The target was the gp53-like domain-containing protein of Yersinia pestis.

Target sequence: MTSADTGSLPSGGTAVAAAKLATPRAIGGTNFDGTGNITPALCTSASKLQTARTIAGVAFDGQSNIAIPAGNVGAYTKAEVDSRIAARGAKNTASKAARGWWKCGDTGVIFQWGTVGRGNDLPVTFPIAFPAACISVQISQNSSQYGSSSTSNISASGKNRTGFVSHIYTNEVGADWLAVGY

Starting minibinder: GKKLLEKKMKASDGEEYKITIYRSEDKNGNPEDEYIVQLLDKDGMAFAVVYYDKNGEVTEYEIFDDDVSEEKVDEIIEEIADIVKEVIKENQ

Co-folded model of the target and the binder:
């Protein structure tokens, strides 16, 4: 009698289906015998990615820490930033006094200011010397009086690196001055 | 006006300063009866100005330096009084 005579599965034949496994097997730590669905344990970690990926051009598979160079993300290094700060020129500086100055660190342009009393042909010395030249001096009286005309009563002359000469007629009042140069 | 005197001074506290003395002029260059003394620090910067009449008496002053007191200027005025009066006398 063969299995074909009875309609039985032959030895070594393939079953169409099974209602269950004869012995349960663990799948991800959960026993399975085919009689019900299972939910294997959640994978809470992996030792590595099966295929390494790149993070900003650096290979990463989870087995080791990686370092991302600043250039890979379009950034300067700390040293490159420090070098660029150092190369852009000196900061502006100032003496913020009643007779003071301000100096542009990038261009070397200097403003200076102060006060001078009334009087003709009075020399005025700048708080600091201009390295190259005084370009202009402006002088403006500290007066609230107006409505009269004065010819040549207030002027400045003889500007140079270290000062100028003020000309304020004796019946006038003192003045503030502003100088620009480099 | 023209500079009549320039003189280095040493205060009783040892601080150095300088004075420059001028006579006021009108707009045509004619001398007037007023004299002007600039008080200069060690760097040549005026920290005050003092005005005198023809008799050598102070008529006004102005202080340009926030760190300079009226008492300090009054002391300097006393220190220079004889020098200024002699210059005024010589130029009358």
């Amino acid at each position: 009698m063969t299995s074909a005579d009875t309609g039985s599965l032959p030895s070594g034949g393939t079953a169409v289906a099974a209602a269950k496994l004869a012995t349960p097997r663990a799948i991800g730590g959960t026993n399975f015998d085919g009689t019900g669905n299972i939910t294997p344990a959640l994978c809470t970690s992996a030792s590595k990615l099966q295929t390494a990926r790149t993070i900003a051009g650096v290979a990463f598979d989870g087995q080791s820490n990686i370092a991302i160079p600043a250039g890979n993300v379009g950034a300067y290094t700390k040293a490159e930033v420090d070098s660029r700060i150092a190369a852009r020129g000196a900061k502006n500086t100032a003496s913020k006094a009643a007779r003071g100055w301000w100096k542009c660190g990038d261009t070397g342009v200097i403003f200076q200011w102060g006060t001078v009393g009334r009087g003709n042909d009075l020399p005025v010395t700048f708080p600091i010397a201009f390295p190259a030249a005084c370009i202009s001096v402006q002088i403006s009286q500290n007066s609230s009086q107006y409505g009269s005309s004065s010819t040549s009563n207030i002027s400045a002359s003889g500007k140079n690196r270290t000062g100028f000469v003020s000309h304020i007629y004796t019946n006038e009042v003192g003045a503030d001055w502003l100088a620009v140069g480099y | 006006g023209k500079k009549l005197l320039e003189k280095k001074m040493k205060a009783s506290d040892g601080e150095e300063y300088k004075i420059t003395i001028y006579r006021s002029e009108d707009k045509n260059g004619n001398p007037e009866d007023e004299y002007i003394v600039q008080l200069l620090d060690k760097d040549g910067m005026a920290f005050a100005v003092v005005y005198y009449d023809k008799n050598g008496e102070v008529t006004e002053y102005e202080i340009f330096d926030d760190d300079v007191s009226e008492e300090k200027v009054d002391e300097i005025i006393e220190e220079i009084a004889d020098i200024v009066k002699e210059v005024i006398k010589e130029n009358q």

All structures and binding outcomes here came from computational prediction, not measurement.

The first trial was Y22L+F64A. The binder's Tyr22 had rested against target Leu122 and Pro123, and its Phe64 against Thr115 and Val116. The pair was computed to be strongly unfavorable, and no reliable complex emerged. Shrinking both aromatic side chains probably removed too much packing surface.

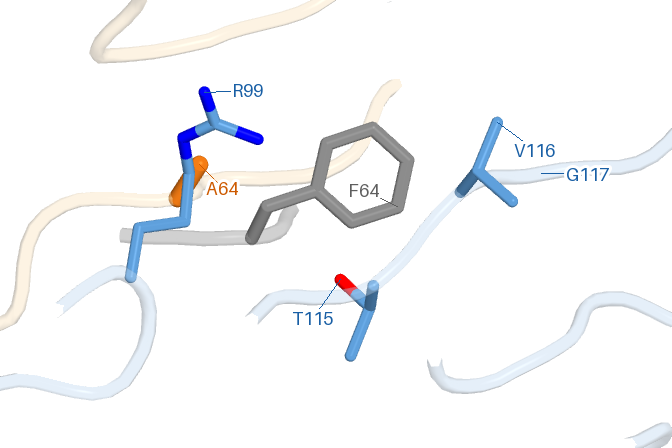
F64A beside Arg99, Thr115, Val116 and Gly117, with the old side chain gray, the new one orange and target residues blue. These views use one predicted model apiece and draw its polar contacts as dashes; the description keeps to bonds found in a majority of the models.

In M45W+Y51K, binder Met45 had lain against target Arg99 and Pro127, while Tyr51 had packed on target Arg118 and hydrogen-bonded to its backbone. This variant was predicted to bind far worse, with no dependable placement. Tryptophan may have been too bulky, and lysine would have brought positive charge near an arginine.

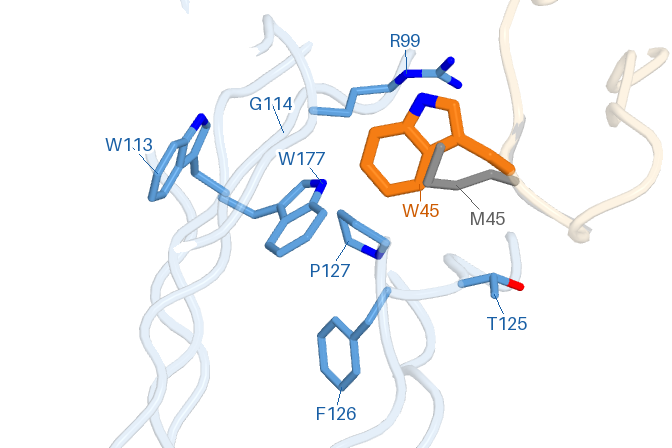
M45W, overlaid on the starting pose, near target Arg99, Thr125, Phe126 and Pro127.

F47Y+D66V altered binder residues that only grazed target Arg99 and Ala98, respectively. The mutations were computed to be highly unfavorable. The binding position became uncertain, which such marginal contacts did not explain.

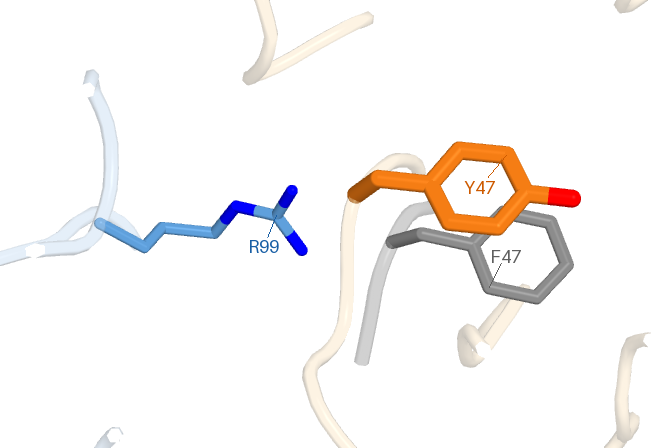
F47Y beside target Arg99.

Next came A46G+F64N, changing binder Ala46, whose backbone bonded to target Arg99, and the Phe64 ring. Predicted binding was about unchanged, and the starting sequence remained the working design. Gly46 kept the backbone bond, Asn64 hydrogen-bonded to target Thr115, and binder Asp41 gained a salt bridge to Arg99. Polar contacts may have compensated for the missing ring.

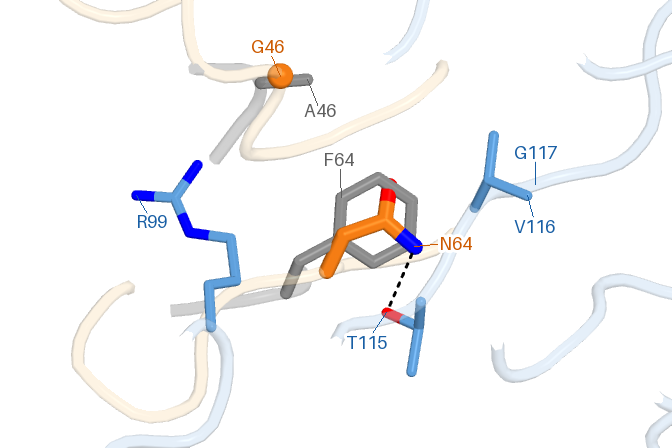
F64N and A46G with target Arg99, Thr115, Val116 and Gly117.

E34F+D43Q replaced binder Glu34, salt-bridged to target Arg118, and Asp43, which skimmed target Thr125. The result was predicted to bind worse. Phe34 packed against Arg118 and Thr170, and Gln43 stayed peripheral, suggesting that a ring was a poor substitute for the charge pair.

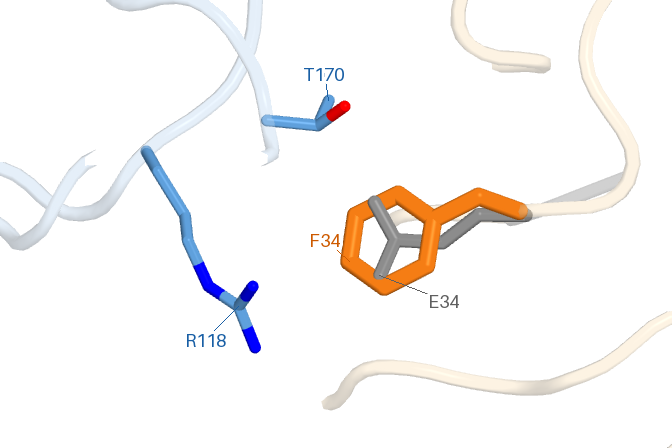
E34F with target Arg118 and Thr170.

F47Q+F64Y revisited binder Phe47, at the fringe of target Arg99, and Phe64, on Thr115 and Val116. This combination was computed to be unfavorable. Tyr64 kept that packing, reached Arg99 and bonded to the target's Gly117 backbone, but binder Gly44 lost its bond to Thr125, and Asp65 its packing on Arg99. Those losses may have outweighed the gains.

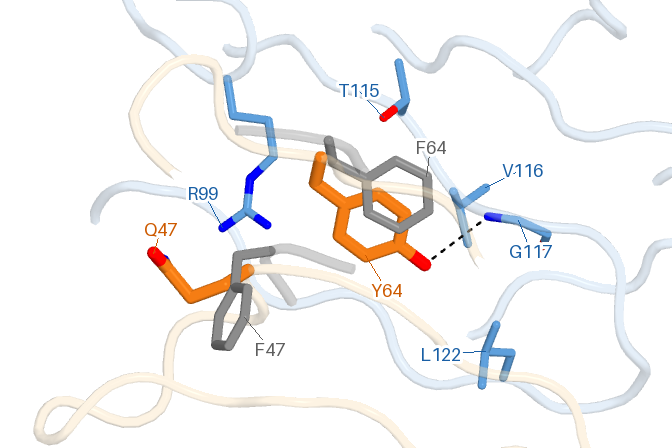
F64Y and F47Q near target Arg99, Thr115, Val116, Gly117 and Leu122.

In E32N+M45L, binder Glu32 had hydrogen-bonded to target Thr170, and Met45 had contacted Arg99 and Pro127. The variant was predicted to bind better and became the working design. Asn32 hardly reached Thr170, while Leu45 preserved the packing and added a backbone bond to Arg99. Leucine, less flexible than methionine, may have steadied this loop, though neither mutation was tested alone.

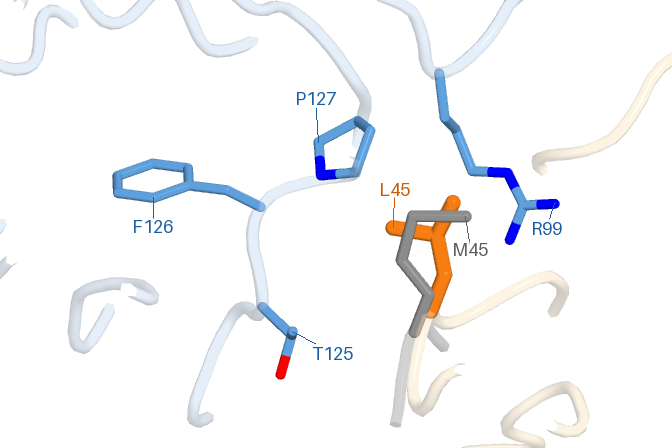
M45L among target Arg99, Thr125, Phe126 and Pro127.

Q38V+E62D+F64W involved binder Gln38, which touched target Leu122 and bonded to the Pro123 backbone, Glu62, which brushed Thr115 and Gly117, and Phe64 again. The set was computed to be very unfavorable, yielding no trustworthy arrangement. Valine could not supply glutamine's side-chain hydrogen bond, and tryptophan may have crowded the target's strand.

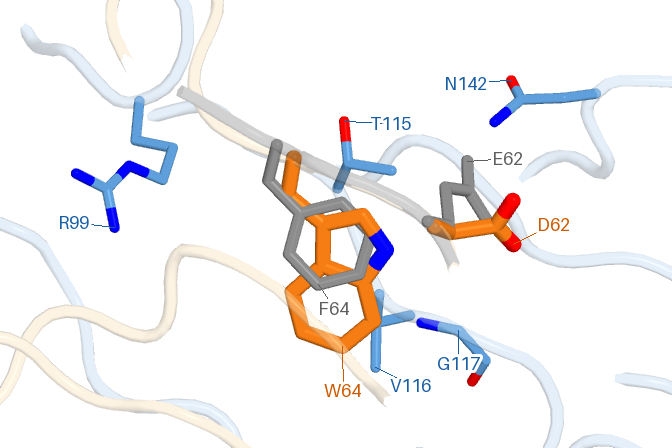
F64W and E62D, overlaid on the working design's pose, near target Arg99, Thr115, Val116 and Gly117.

E25P+E62Y+D65Q followed. Binder Glu25 had bonded through its backbone to target Asn120 while sitting near the like-charged Asp121, Glu62 had made little contact, and Asp65 had formed a salt bridge with target Arg99. The modelled binding was much worse. Pro25 packed on Asn120 and Asp121, Tyr62 grazed target Val173, and Gln65 only hydrogen-bonded to Arg99. Losing that bridge, along with binder Ile36's packing on Leu122, plausibly contributed.

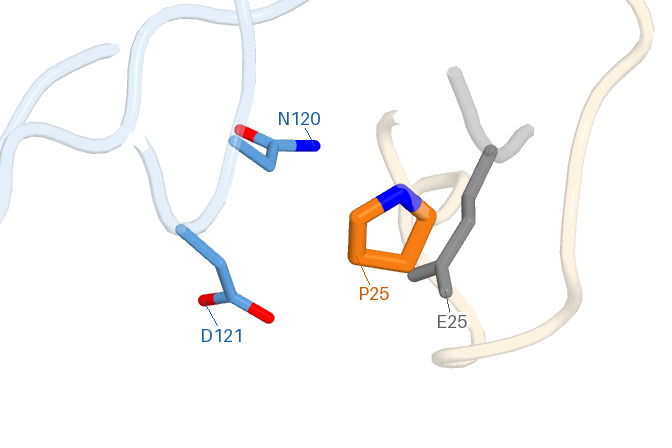
E25P beside target Asn120 and Asp121.

A46Q+V49E changed binder Ala46, backbone-bonded to target Arg99, and Val49, lightly touching Gly117. Together they were computed to be strongly unfavorable. Gln46 added hydrogen bonds to target Pro123 and Thr125, and Glu49 pressed against Gly117. The cost may have come from burying a carboxylate without a partner.

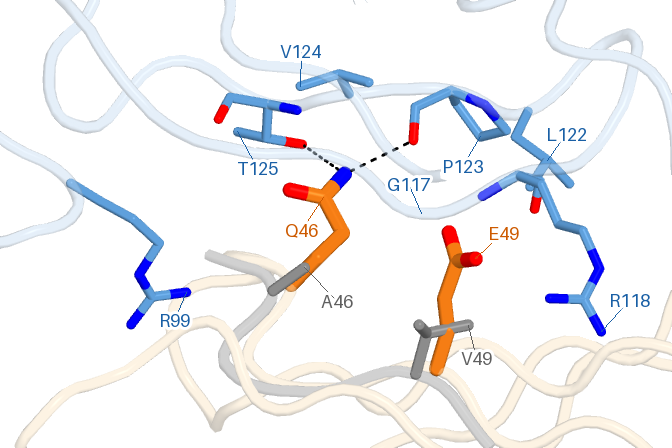
A46Q and V49E near target Arg99, Gly117, Pro123, Val124 and Thr125.

E25K+E60A removed two binder acids, Glu25 near target Asp121 and Glu60, salt-bridged to target Arg118. The variant was predicted to bind worse. Lys25 paired with Asp121, but Ala60 made no lasting contact, so the bridge to Arg118 seemed worth more than the new one.

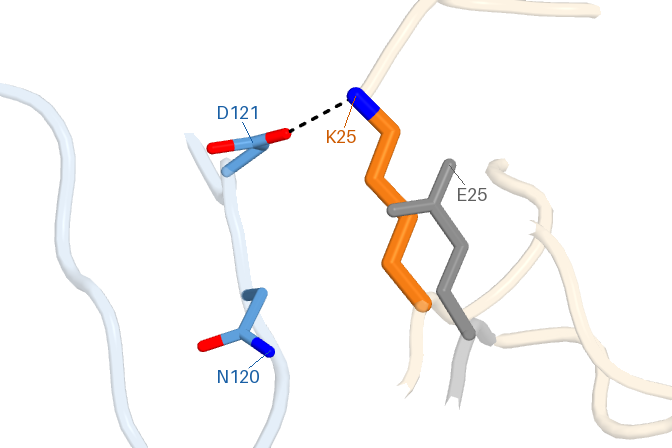
E25K with target Asn120 and Asp121.

In S24N+A46Q+E62M, binder Ser24 had only skimmed target Asn120 and Thr170, Ala46 had its backbone bond to Arg99, and Glu62 lay loosely by Thr115 and Gly117. These mutations were computed to be favorable and entered the working design. Asn24 bonded to the Asn120 backbone, Gln46 kept the Arg99 bond, Met62 packed on Gly117, and binder Lys27 gained a bond to target Asn153. Methionine probably suited the surface that glycine leaves exposed, although credit could not be divided. The presence of Gln46 here pointed to V49E as the earlier liability.

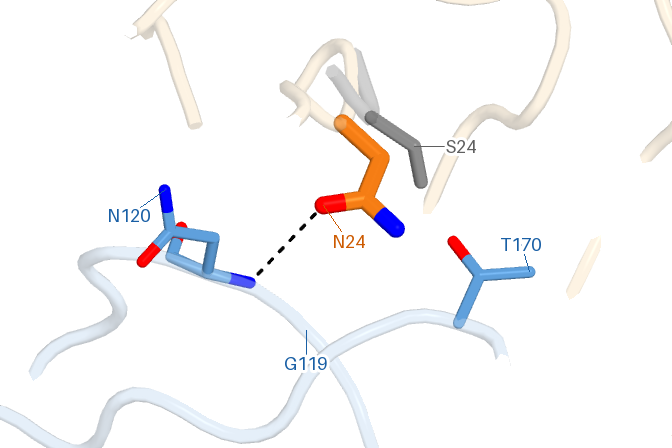
S24N near target Gly119, Asn120 and Thr170.

K27E+L45Q replaced binder Lys27, which bonded to target Ser152 and Asn153 and lay against Tyr169, and Leu45, on Arg99 and Pro127. This design was predicted to bind far worse. Glu27 retained only the Tyr169 contact, while Gln45 stayed on Pro127 and bonded to the target's Phe126 backbone but left Arg99. Both loops had probably lost useful anchors.

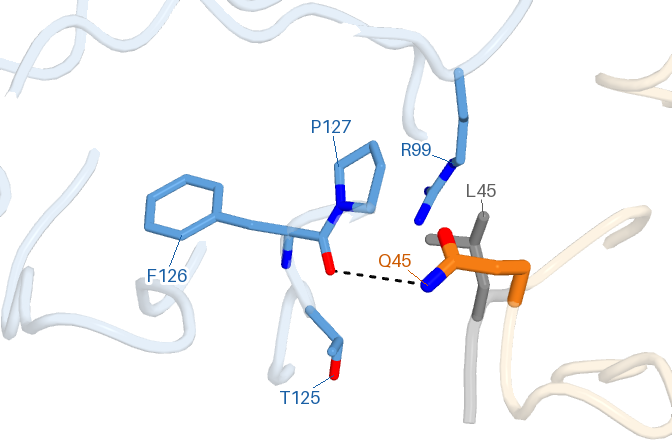
L45Q among target Arg99, Thr125, Phe126 and Pro127.

E60P+F64Y returned to binder Glu60, partner of target Arg118, and Phe64, on Thr115 and Val116. The change was computed to be unfavorable. Tyr64 again bonded to the Gly117 backbone, but Pro60 scarcely reached Arg118. The missing salt bridge was a likely cause, and proline may also have distorted the binder's strand.

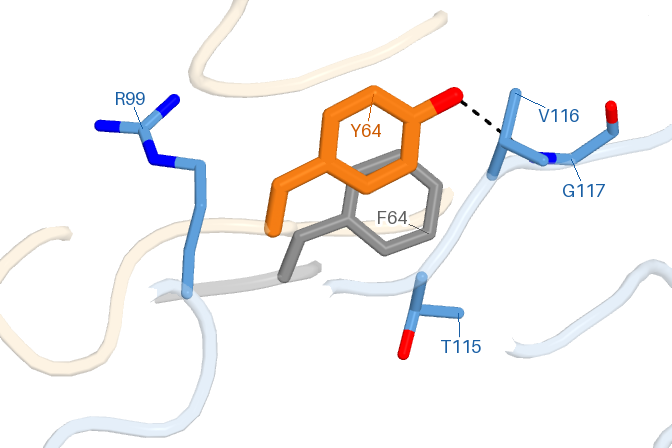
F64Y with target Arg99, Thr115, Val116 and Gly117.

K27R+E34K altered binder Lys27, at target Ser152, Asn153 and Tyr169, and Glu34, also paired with Arg118. The variant was predicted to bind worse. Arg27 kept the Tyr169 packing without the hydrogen bonds, and Lys34 merely brushed target Asn171, perhaps repelled by Arg118.

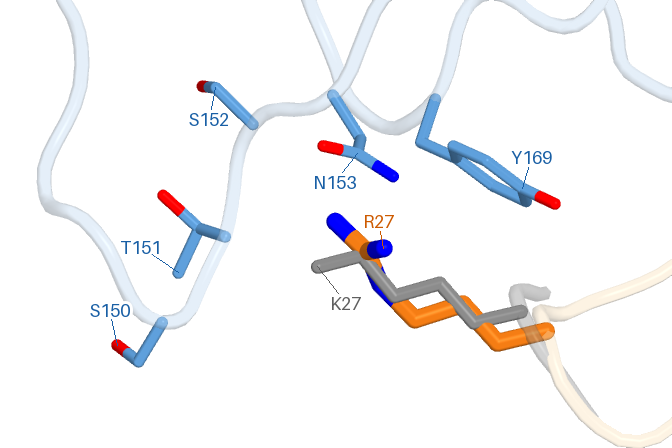
K27R near target Ser150, Ser152, Asn153 and Tyr169.

The best design overall carried S24N+E32N+M45L+A46Q+E62M and was predicted to bind far better than the start, with a confidently modelled interface.

Final sequence: GKKLLEKKMKASDGEEYKITIYRNEDKNGNPNDEYIVQLLDKDGLQFAVVYYDKNGEVTEYMIFDDDVSEEKVDEIIEEIADIVKEVIKENQ

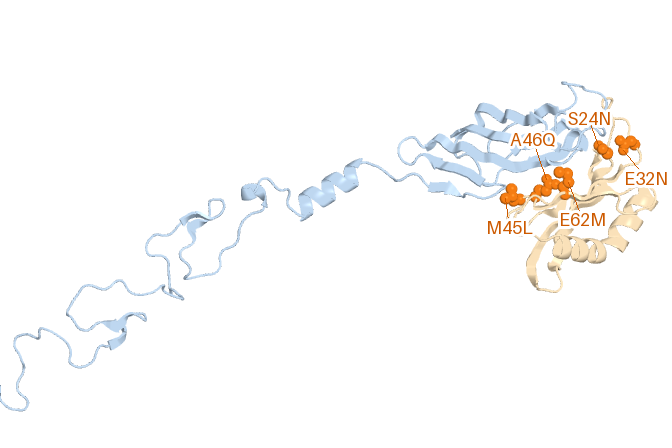
The final complex, with the target pale blue, the binder pale orange and the mutated side chains as orange spheres.

Although mutations always came in groups, the predictions favored acidic partners for the target's arginines: binder Glu34 and Glu60 for Arg118, supported by Tyr51, and Asp65 for Arg99, joined by Asp41. They also favored nonpolar packing, with binder Tyr22 and Ile36 on target Leu122, Leu45 on Arg99 and Pro127, and Met62 on Gly117. Phe64 suited target Thr115 and Val116, though asparagine was tolerated alongside A46G. Hydrogen bonds completed the interface, from binder Asn24 and Gln38 to the target's backbone and from Lys27 to Ser152 and Asn153.

The predictions argued against removing those salt bridges, placing positive charge near target Arg118, or putting an acid at binder position 49. Tryptophan or glutamine at 45, and tyrosine or tryptophan at 64, appeared only in designs predicted to bind worse. Added contacts were no guarantee of better computed binding, especially when an existing anchor was given up.